# Tuning a nanobody against SoxS

A lone tryptophan marks this site on SoxS, a protein from Hyphomicrobiales. Its neighbors include a glycine-tyrosine-proline loop and a helix bearing both hydrophobic and acidic side chains. The binder is a 116-residue nanobody.

Target sequence: MFHSRSCPWCAAWDRDIGPVYGKTPEGRLLTLRRVDADRSTDGGVRLSRPVDVTPTFVIVACGREVGRITGYPGEDHFWGLLGIEIERLRTTLATKC

Starting nanobody: EVQLQASGGGLVQAGGSLRLSCAASRSLSDFVVWGWYRQAPGKQRELVASIDSDGDTKYPDSVKGRFAISRDNAENTVYLQMNSLKPEDTAVYYCNTFNQADGSFWGQGTQVTVSS

In silico complex, binder last:
């Protein structure tokens, strides 16, 4: 999760999703790591394109971006897109580095 | 501070097609993601299509290959083309957009009813 210090939508995600994320199958498959976008442009990840919106959720496999969720319109958007990306990436996420 | 107006719903027979429109009151270039959602009675609202500012589209498997999202920046409108409609697609359809400055904006629902 790429975030910034004054990010209301990052705070909204933390209220809505944050308490339960690690308890879900999705959260157990994809461990959340926070990146301060004010301090790092890439968080040590090989990005397919720059992150210029917060929050942005980059799905990483073997140190590179394999998927992305831009912004946080709400819970339905986040869970909907995360589910879509997990299904698209099943083989990629199962592959060892 | 954007107004979204969803339209194009109606009654259609199974196997038919509809195109939904989501007209925005200002330029779509100010926003970074657009989505279509649906909610059937007694069910949770679900995302059925997403398009971002780079033109990347995403669909759940339940509609993949049947639904297509697109946008027209000149008309400030986002479309959902729905083909091969099934009775299970019956729901109220909502459009949504997001920008970092102002957050999330929702359109009014439009009813889609698919009869067998």

Every binding outcome here is a prediction drawn from a modeled complex, so neither structures nor affinities are measured. Numbering runs sequentially along each chain, without an antibody scheme, and residues are the binder's unless labeled as the target's. Each design is compared with the parent sequence, meaning the best one so far.

## Design 1: Q100M

With Q100M introduced, predicted affinity holds steady. In CDR3, Q100 packs against target V53 and T54 and hydrogen bonds to the latter's side chain and backbone. Methionine gives up those bonds but keeps the packing and a backbone hydrogen bond to target W9, the site's tryptophan. The amide therefore seems dispensable here. The parent sequence keeps Q100.

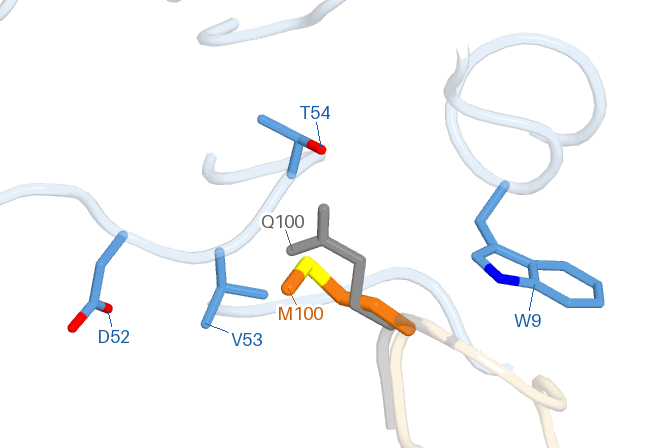
Q100M beside target W9, D52, V53 and T54, with the old side chain gray, the new one orange and target residues blue. Throughout, dashed lines are the polar contacts of just the one model drawn; the discussion ignores those that don't recur across predictions.

## Design 2: D54S/D102W/S104F

Once D54S/D102W/S104F is introduced, the nanobody is predicted to bind more weakly. D54S removes a CDR2 carboxylate that forms a salt bridge with target R49. In CDR3, large aromatics replace D102, which grazes target W9, and S104, which rests on target P73. The model finds no reliable pose, so lost charge and added bulk both remain suspects. None of the mutations is kept.

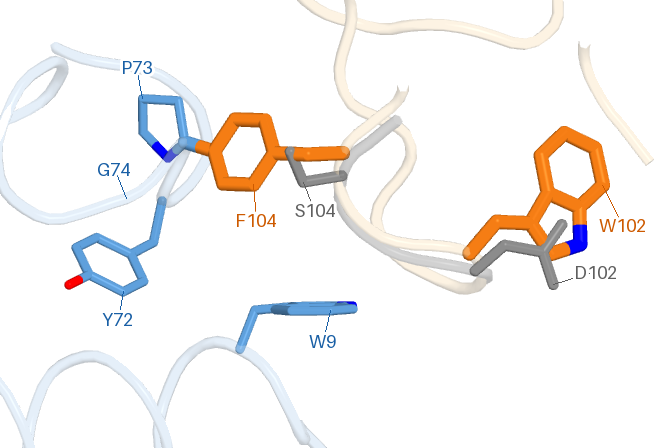
S104F and D102W with target W9, Y72, P73 and G74.

## Design 3: K58H/F98W

In the presence of K58H/F98W, modeled binding appears enhanced. F98 in CDR3 lies against target W9, G71, Y72 and P73. The larger indole keeps these contacts, reaches target V53 and hydrogen bonds to the backbone of target Y72, plausibly through the ring NH that phenylalanine lacks.

In CDR2, H58 retains lysine's packing against target L81, I84 and E85 and adds a hydrogen bond to that glutamate. An unfavorable approach of D61 to target E87 also disappears. Either mutation could drive the gain, and both enter the parent sequence.

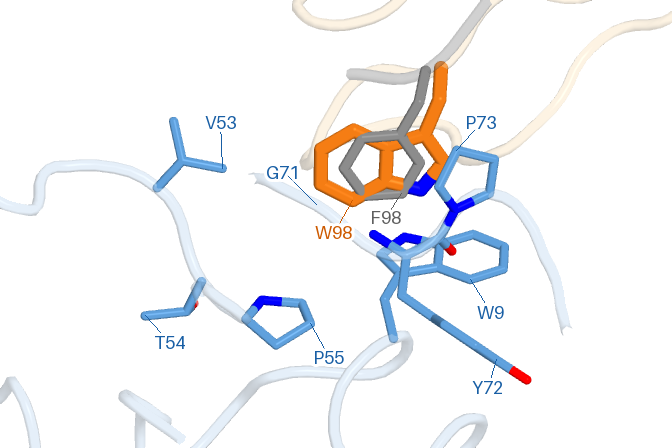
F98W among target W9, V53, T54, P55, G71, Y72 and P73.

## Design 4: S50T/W98F/D102W

Variant S50T/W98F/D102W, modeled against the target, shows a loss in affinity. Position 50 in CDR2 still only brushes target H77 and L81, and even tryptophan at 102 hardly engages target W9. Returning to F98 forfeits the contact with target V53 and the bond to target Y72. That reversal is the likeliest cause, though it is not isolated. The parent sequence stands.

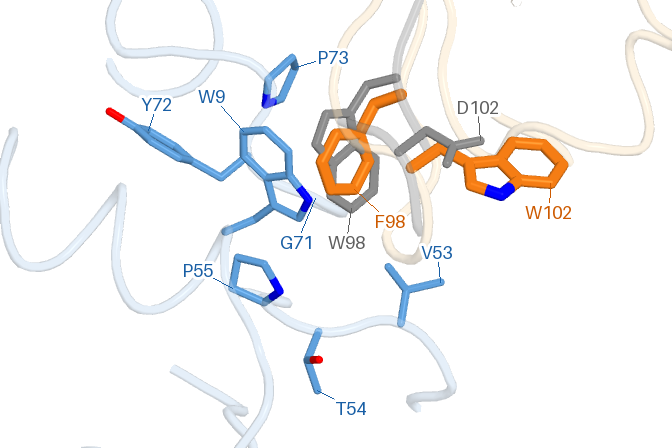
W98F and D102W with target W9, V53, T54, P55, G71, Y72 and P73.

## Design 5: S104Y

With S104Y introduced, predicted affinity falls sharply. In the current parent sequence, S104 hydrogen bonds to the backbone of target P73. The tyrosine variant has no dependable pose to inspect, but a ring may simply be too large here, which would also fit design 2. The mutation is dropped.

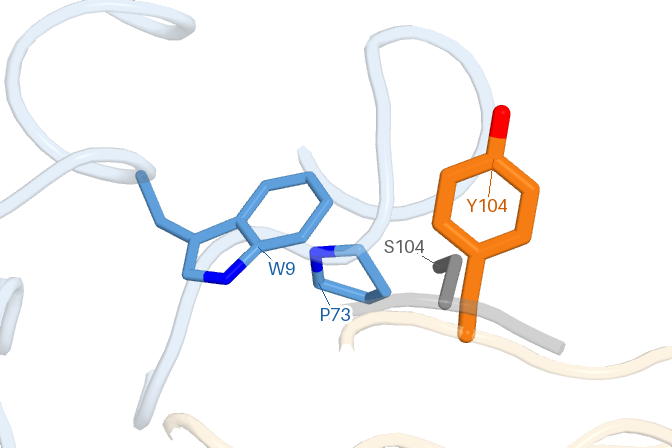
S104Y next to target W9 and P73.

## Design 6: N96G/W98F/N99S

Once N96G/W98F/N99S is introduced, the nanobody becomes a weaker binder in the model. Both CDR3 asparagines are marginal contacts: glycine at 96 loses a light touch on target P73, while serine at 99 still skims target W9. F98 again loses target V53 and the bond to target Y72, and Q100 stops packing against target T54. Two setbacks now share W98F, which suggests the indole matters without proving it. Nothing carries forward.

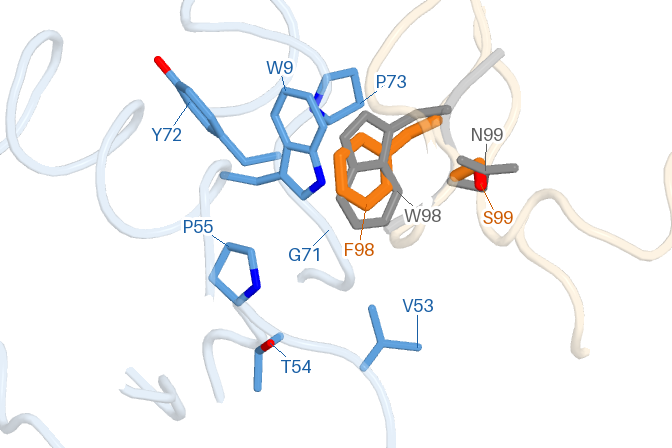
W98F and N99S with target W9, V53, T54, P55, G71, Y72 and P73.

## Design 7: G103P

In the presence of G103P, predicted binding is greatly diminished. G103 makes only glancing contact with target W9, and the variant cannot be placed with confidence. Glycine allows backbone angles that proline forbids, so a distorted CDR3 is a reasonable inference. G103 stays.

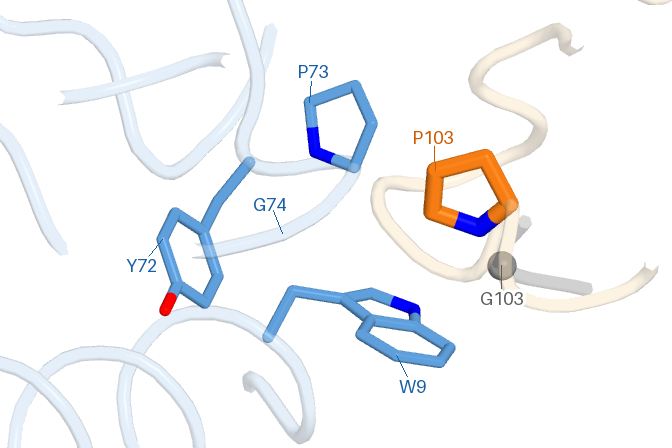
G103P laid onto the parent sequence's pose, with target W9, Y72, P73 and G74.

## Design 8: Y59L

For Y59L, the prediction is a loss in affinity. Either side chain at this CDR2 position scarcely reaches target I84. Elsewhere, L47 gains packing against target G80 and T57 gains a backbone hydrogen bond to target R88, while D61 again approaches the like-charged target E87. These mixed changes do not clearly explain the loss. Y59 is retained.

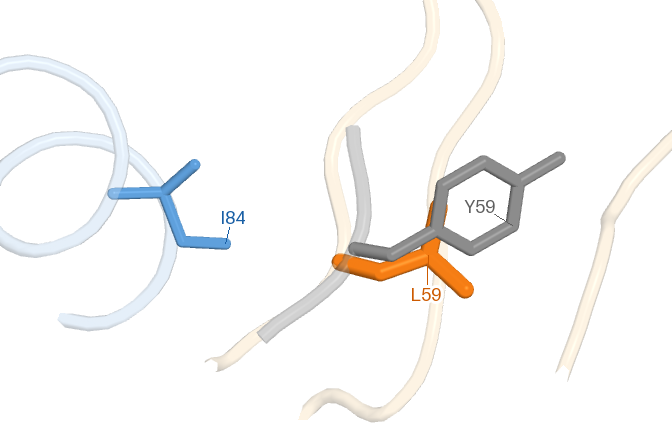
Y59L beside target I84.

## Design 9: S104V

With S104V introduced, computed affinity rises. Valine trades serine's hydrogen bond to the backbone of target P73 for packing against that residue. L47 also picks up target G80, while V33 loses target P73. Set beside the tyrosine result, this suggests that the proline suits a compact hydrophobic partner and leaves little room for a ring. V104 joins the parent sequence.

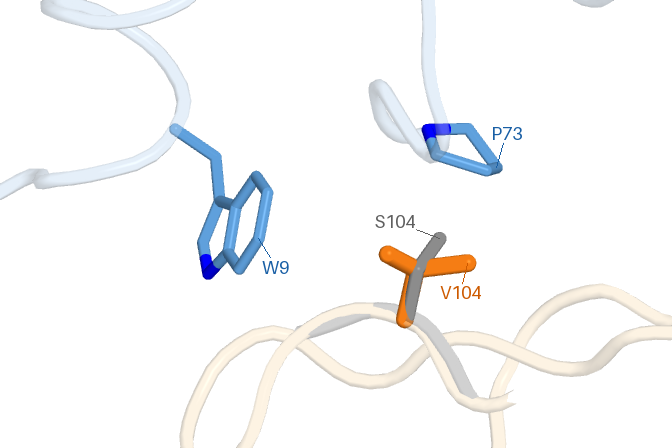
S104V next to target W9 and P73.

## Design 10: V33F/S50N/D54E

Once V33F/S50N/D54E is introduced, the nanobody is expected to bind more tightly. In CDR1, V33 only skims the target, whereas F33 sits against target P73 and H77, both natural partners for an aromatic ring. N50 turns a faint contact with target L81 into real packing. E54 still lies against target R49 but loses the salt bridge, and V32 shifts from target V53 to target T70.

Fuller packing may outweigh the lost ion pair, although no single mutation can take the credit. All three are carried forward.

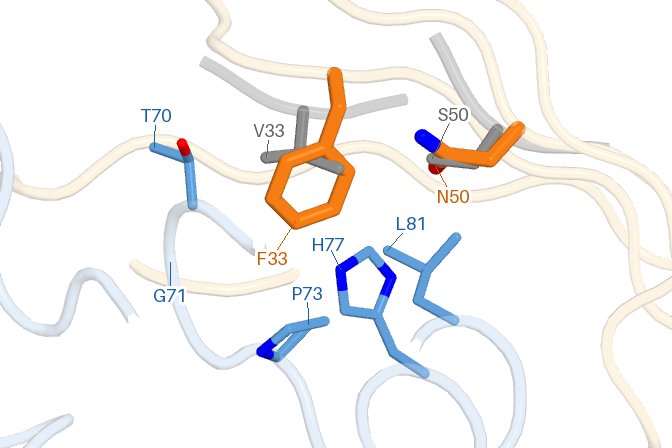
V33F and S50N with target T70, G71, P73, H77 and L81.

## Design 11: S29D/Q100M

In the presence of S29D/Q100M, modeled binding appears much diminished. Position 29 in CDR1 has no stable target contact before or after. M100 keeps its contacts with target W9 and V53 but loses the hydrogen bond to the backbone of target T54, and V32 leaves target T70. Since Q100M is neutral in design 1, these contacts hardly explain so large a drop. Neither mutation is kept.

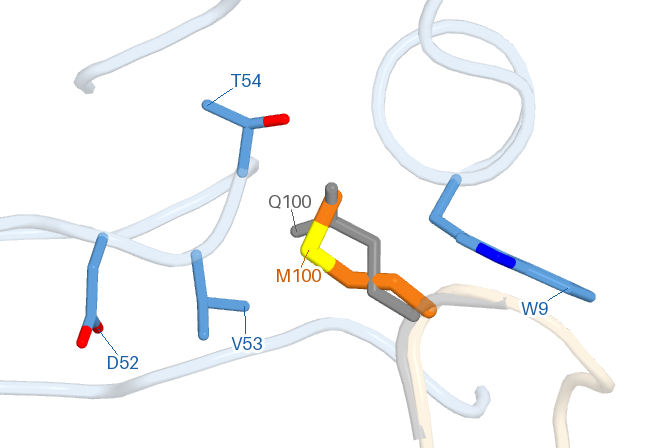
Q100M with target W9, D52, V53 and T54.

## Design 12: H58Q/Q100M

Variant H58Q/Q100M, modeled against the target, shows essentially no change in affinity. By now H58 packs against target L81 and I84 without bonding to target E85, and glutamine covers the same pair. M100 exchanges the hydrogen bond to target T54 for packing against it, apparently an even trade. The parent sequence is unchanged.

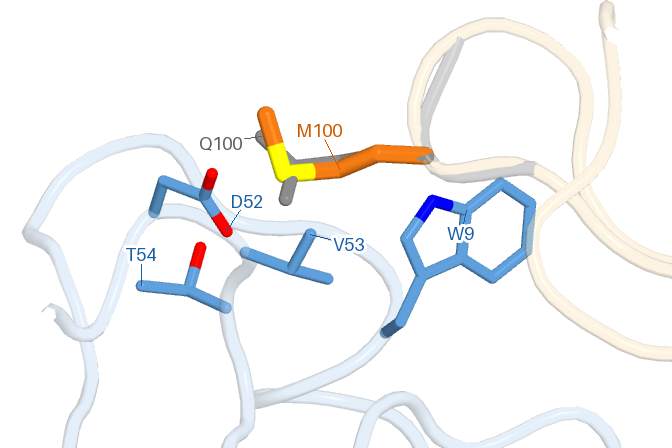
Q100M near target W9, D52, V53 and T54.

## Design 13: F33Y

With F33Y introduced, predicted affinity drops steeply. The ring still meets target P73 and H77, but framework Y37 loses both its packing and its hydrogen bond with that histidine, and W98 loses its bond to target Y72. The added hydroxyl seems to fit poorly and unsettle neighboring contacts. F33 stays.

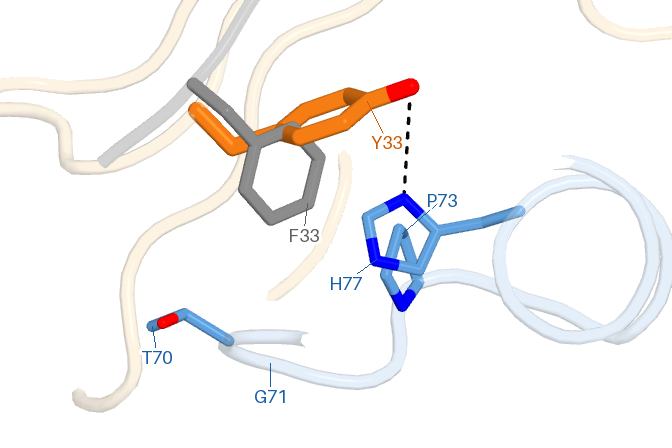
F33Y with target T70, G71, P73 and H77.

## Design 14: F33I/H58Q

Once F33I/H58Q is introduced, predicted binding is neither tighter nor weaker. Isoleucine holds target P73 but not target H77, and Q58 packs as histidine does. Binder D52 regains a salt bridge with target R49, while V32 loses target T70 and W98 loses its bond to target Y72. Position 33 apparently need not be aromatic, though the salt bridge may be compensating. The parent sequence stands.

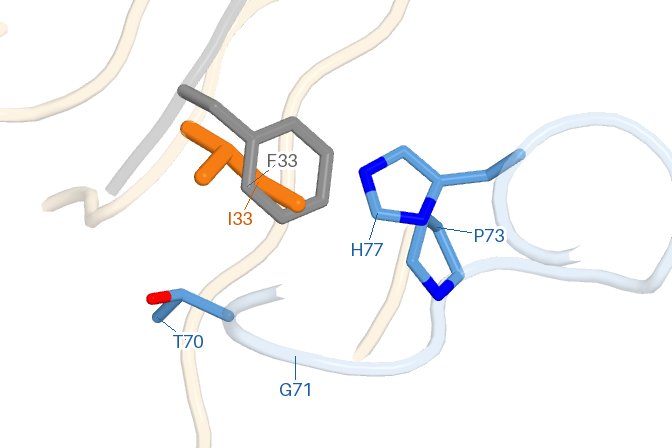
F33I with target T70, G71, P73 and H77.

## Design 15: S29D/H58Q/Y59L

In the presence of S29D/H58Q/Y59L, computed binding appears unaffected. D29 makes no lasting contact, Q58 rests on target L81 and I84, and L59 grazes target I84. W98 again loses its bond to target Y72 without evident cost, so that bond alone is unlikely to explain design 13. S29D and Y59L each feature in an earlier setback, and the contacts do not reveal why they are tolerated here. Nothing is adopted.

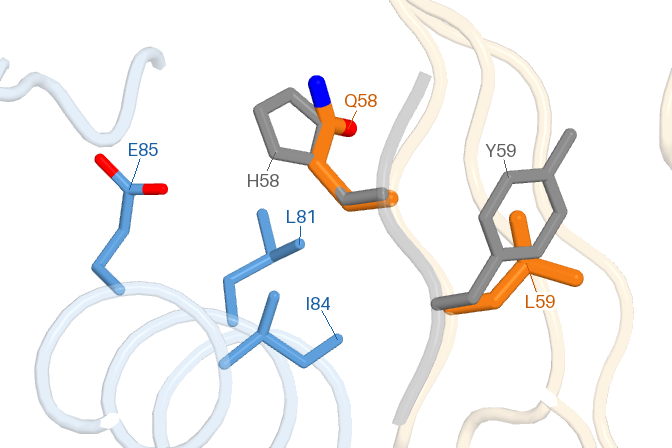
H58Q and Y59L beside target L81, I84 and E85.

## Design 16: V32S/Y59L/Q100M

For V32S/Y59L/Q100M, the prediction is a large loss in affinity. No trustworthy pose emerges. In the parent sequence, V32 of CDR1 packs against target T70, Y59 brushes target I84, and Q100 engages target W9, V53 and T54. Losing valine's nonpolar surface may hurt, but both other mutations have mixed histories, so the cause is unresolved. All three are dropped.

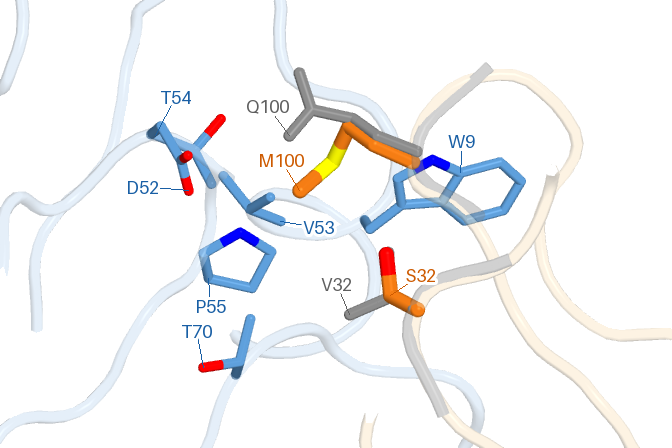
Q100M and V32S laid onto the parent sequence's pose, with target W9, D52, V53, T54, P55 and T70.

## Design 17: H58Q

With H58Q introduced alone, predicted affinity stays level. Glutamine preserves the packing against target L81 and I84, suggesting that covering this patch does not require an imidazole. The parent sequence keeps H58.

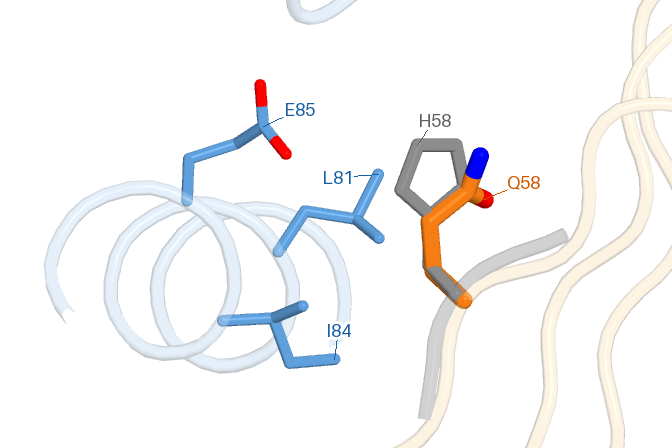
H58Q beside target L81, I84 and E85.

## What SoxS wants from a binder

The best overall is design 10, which carries V33F/S50N/D54E/K58H/F98W/S104V. It is predicted to bind far better than the starting nanobody, with moderate confidence in the modeled interface.

Final sequence: EVQLQASGGGLVQAGGSLRLSCAASRSLSDFVFWGWYRQAPGKQRELVANIDSEGDTHYPDSVKGRFAISRDNAENTVYLQMNSLKPEDTAVYYCNTWNQADGVFWGQGTQVTVSS

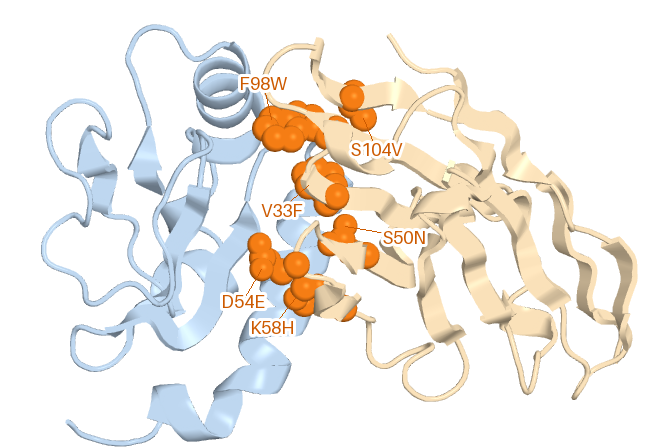
The whole final complex, with the target pale blue, the binder pale orange and side chains that differ from the start as orange spheres.

The predictions favor close nonpolar packing around target P73. That means tryptophan at 98, spanning target W9, V53 and the G71 to P73 loop, a compact valine at 104, and phenylalanine or perhaps isoleucine at 33. Of these, only the valine's benefit is isolated by a single mutation.

Along the target helix, the favored model places N50 against target L81 and histidine at 58 over target L81 and I84, where glutamine serves equally well. The framework supplies further contacts that no mutation tests: Y37 with target H77, R45 with target D76, L47 with target G80 and L81, and P60 with target I84. Elsewhere, V32 meets target T70, and E54 meets target R49 without needing a salt bridge. Position 100 bonds through its backbone to target W9, with glutamine a safer choice than methionine.

The predictions argue against aromatics at 104, proline at 103 and tyrosine at 33. Less firmly, they also disfavor phenylalanine at 98, serine at 32 and leucine at 59.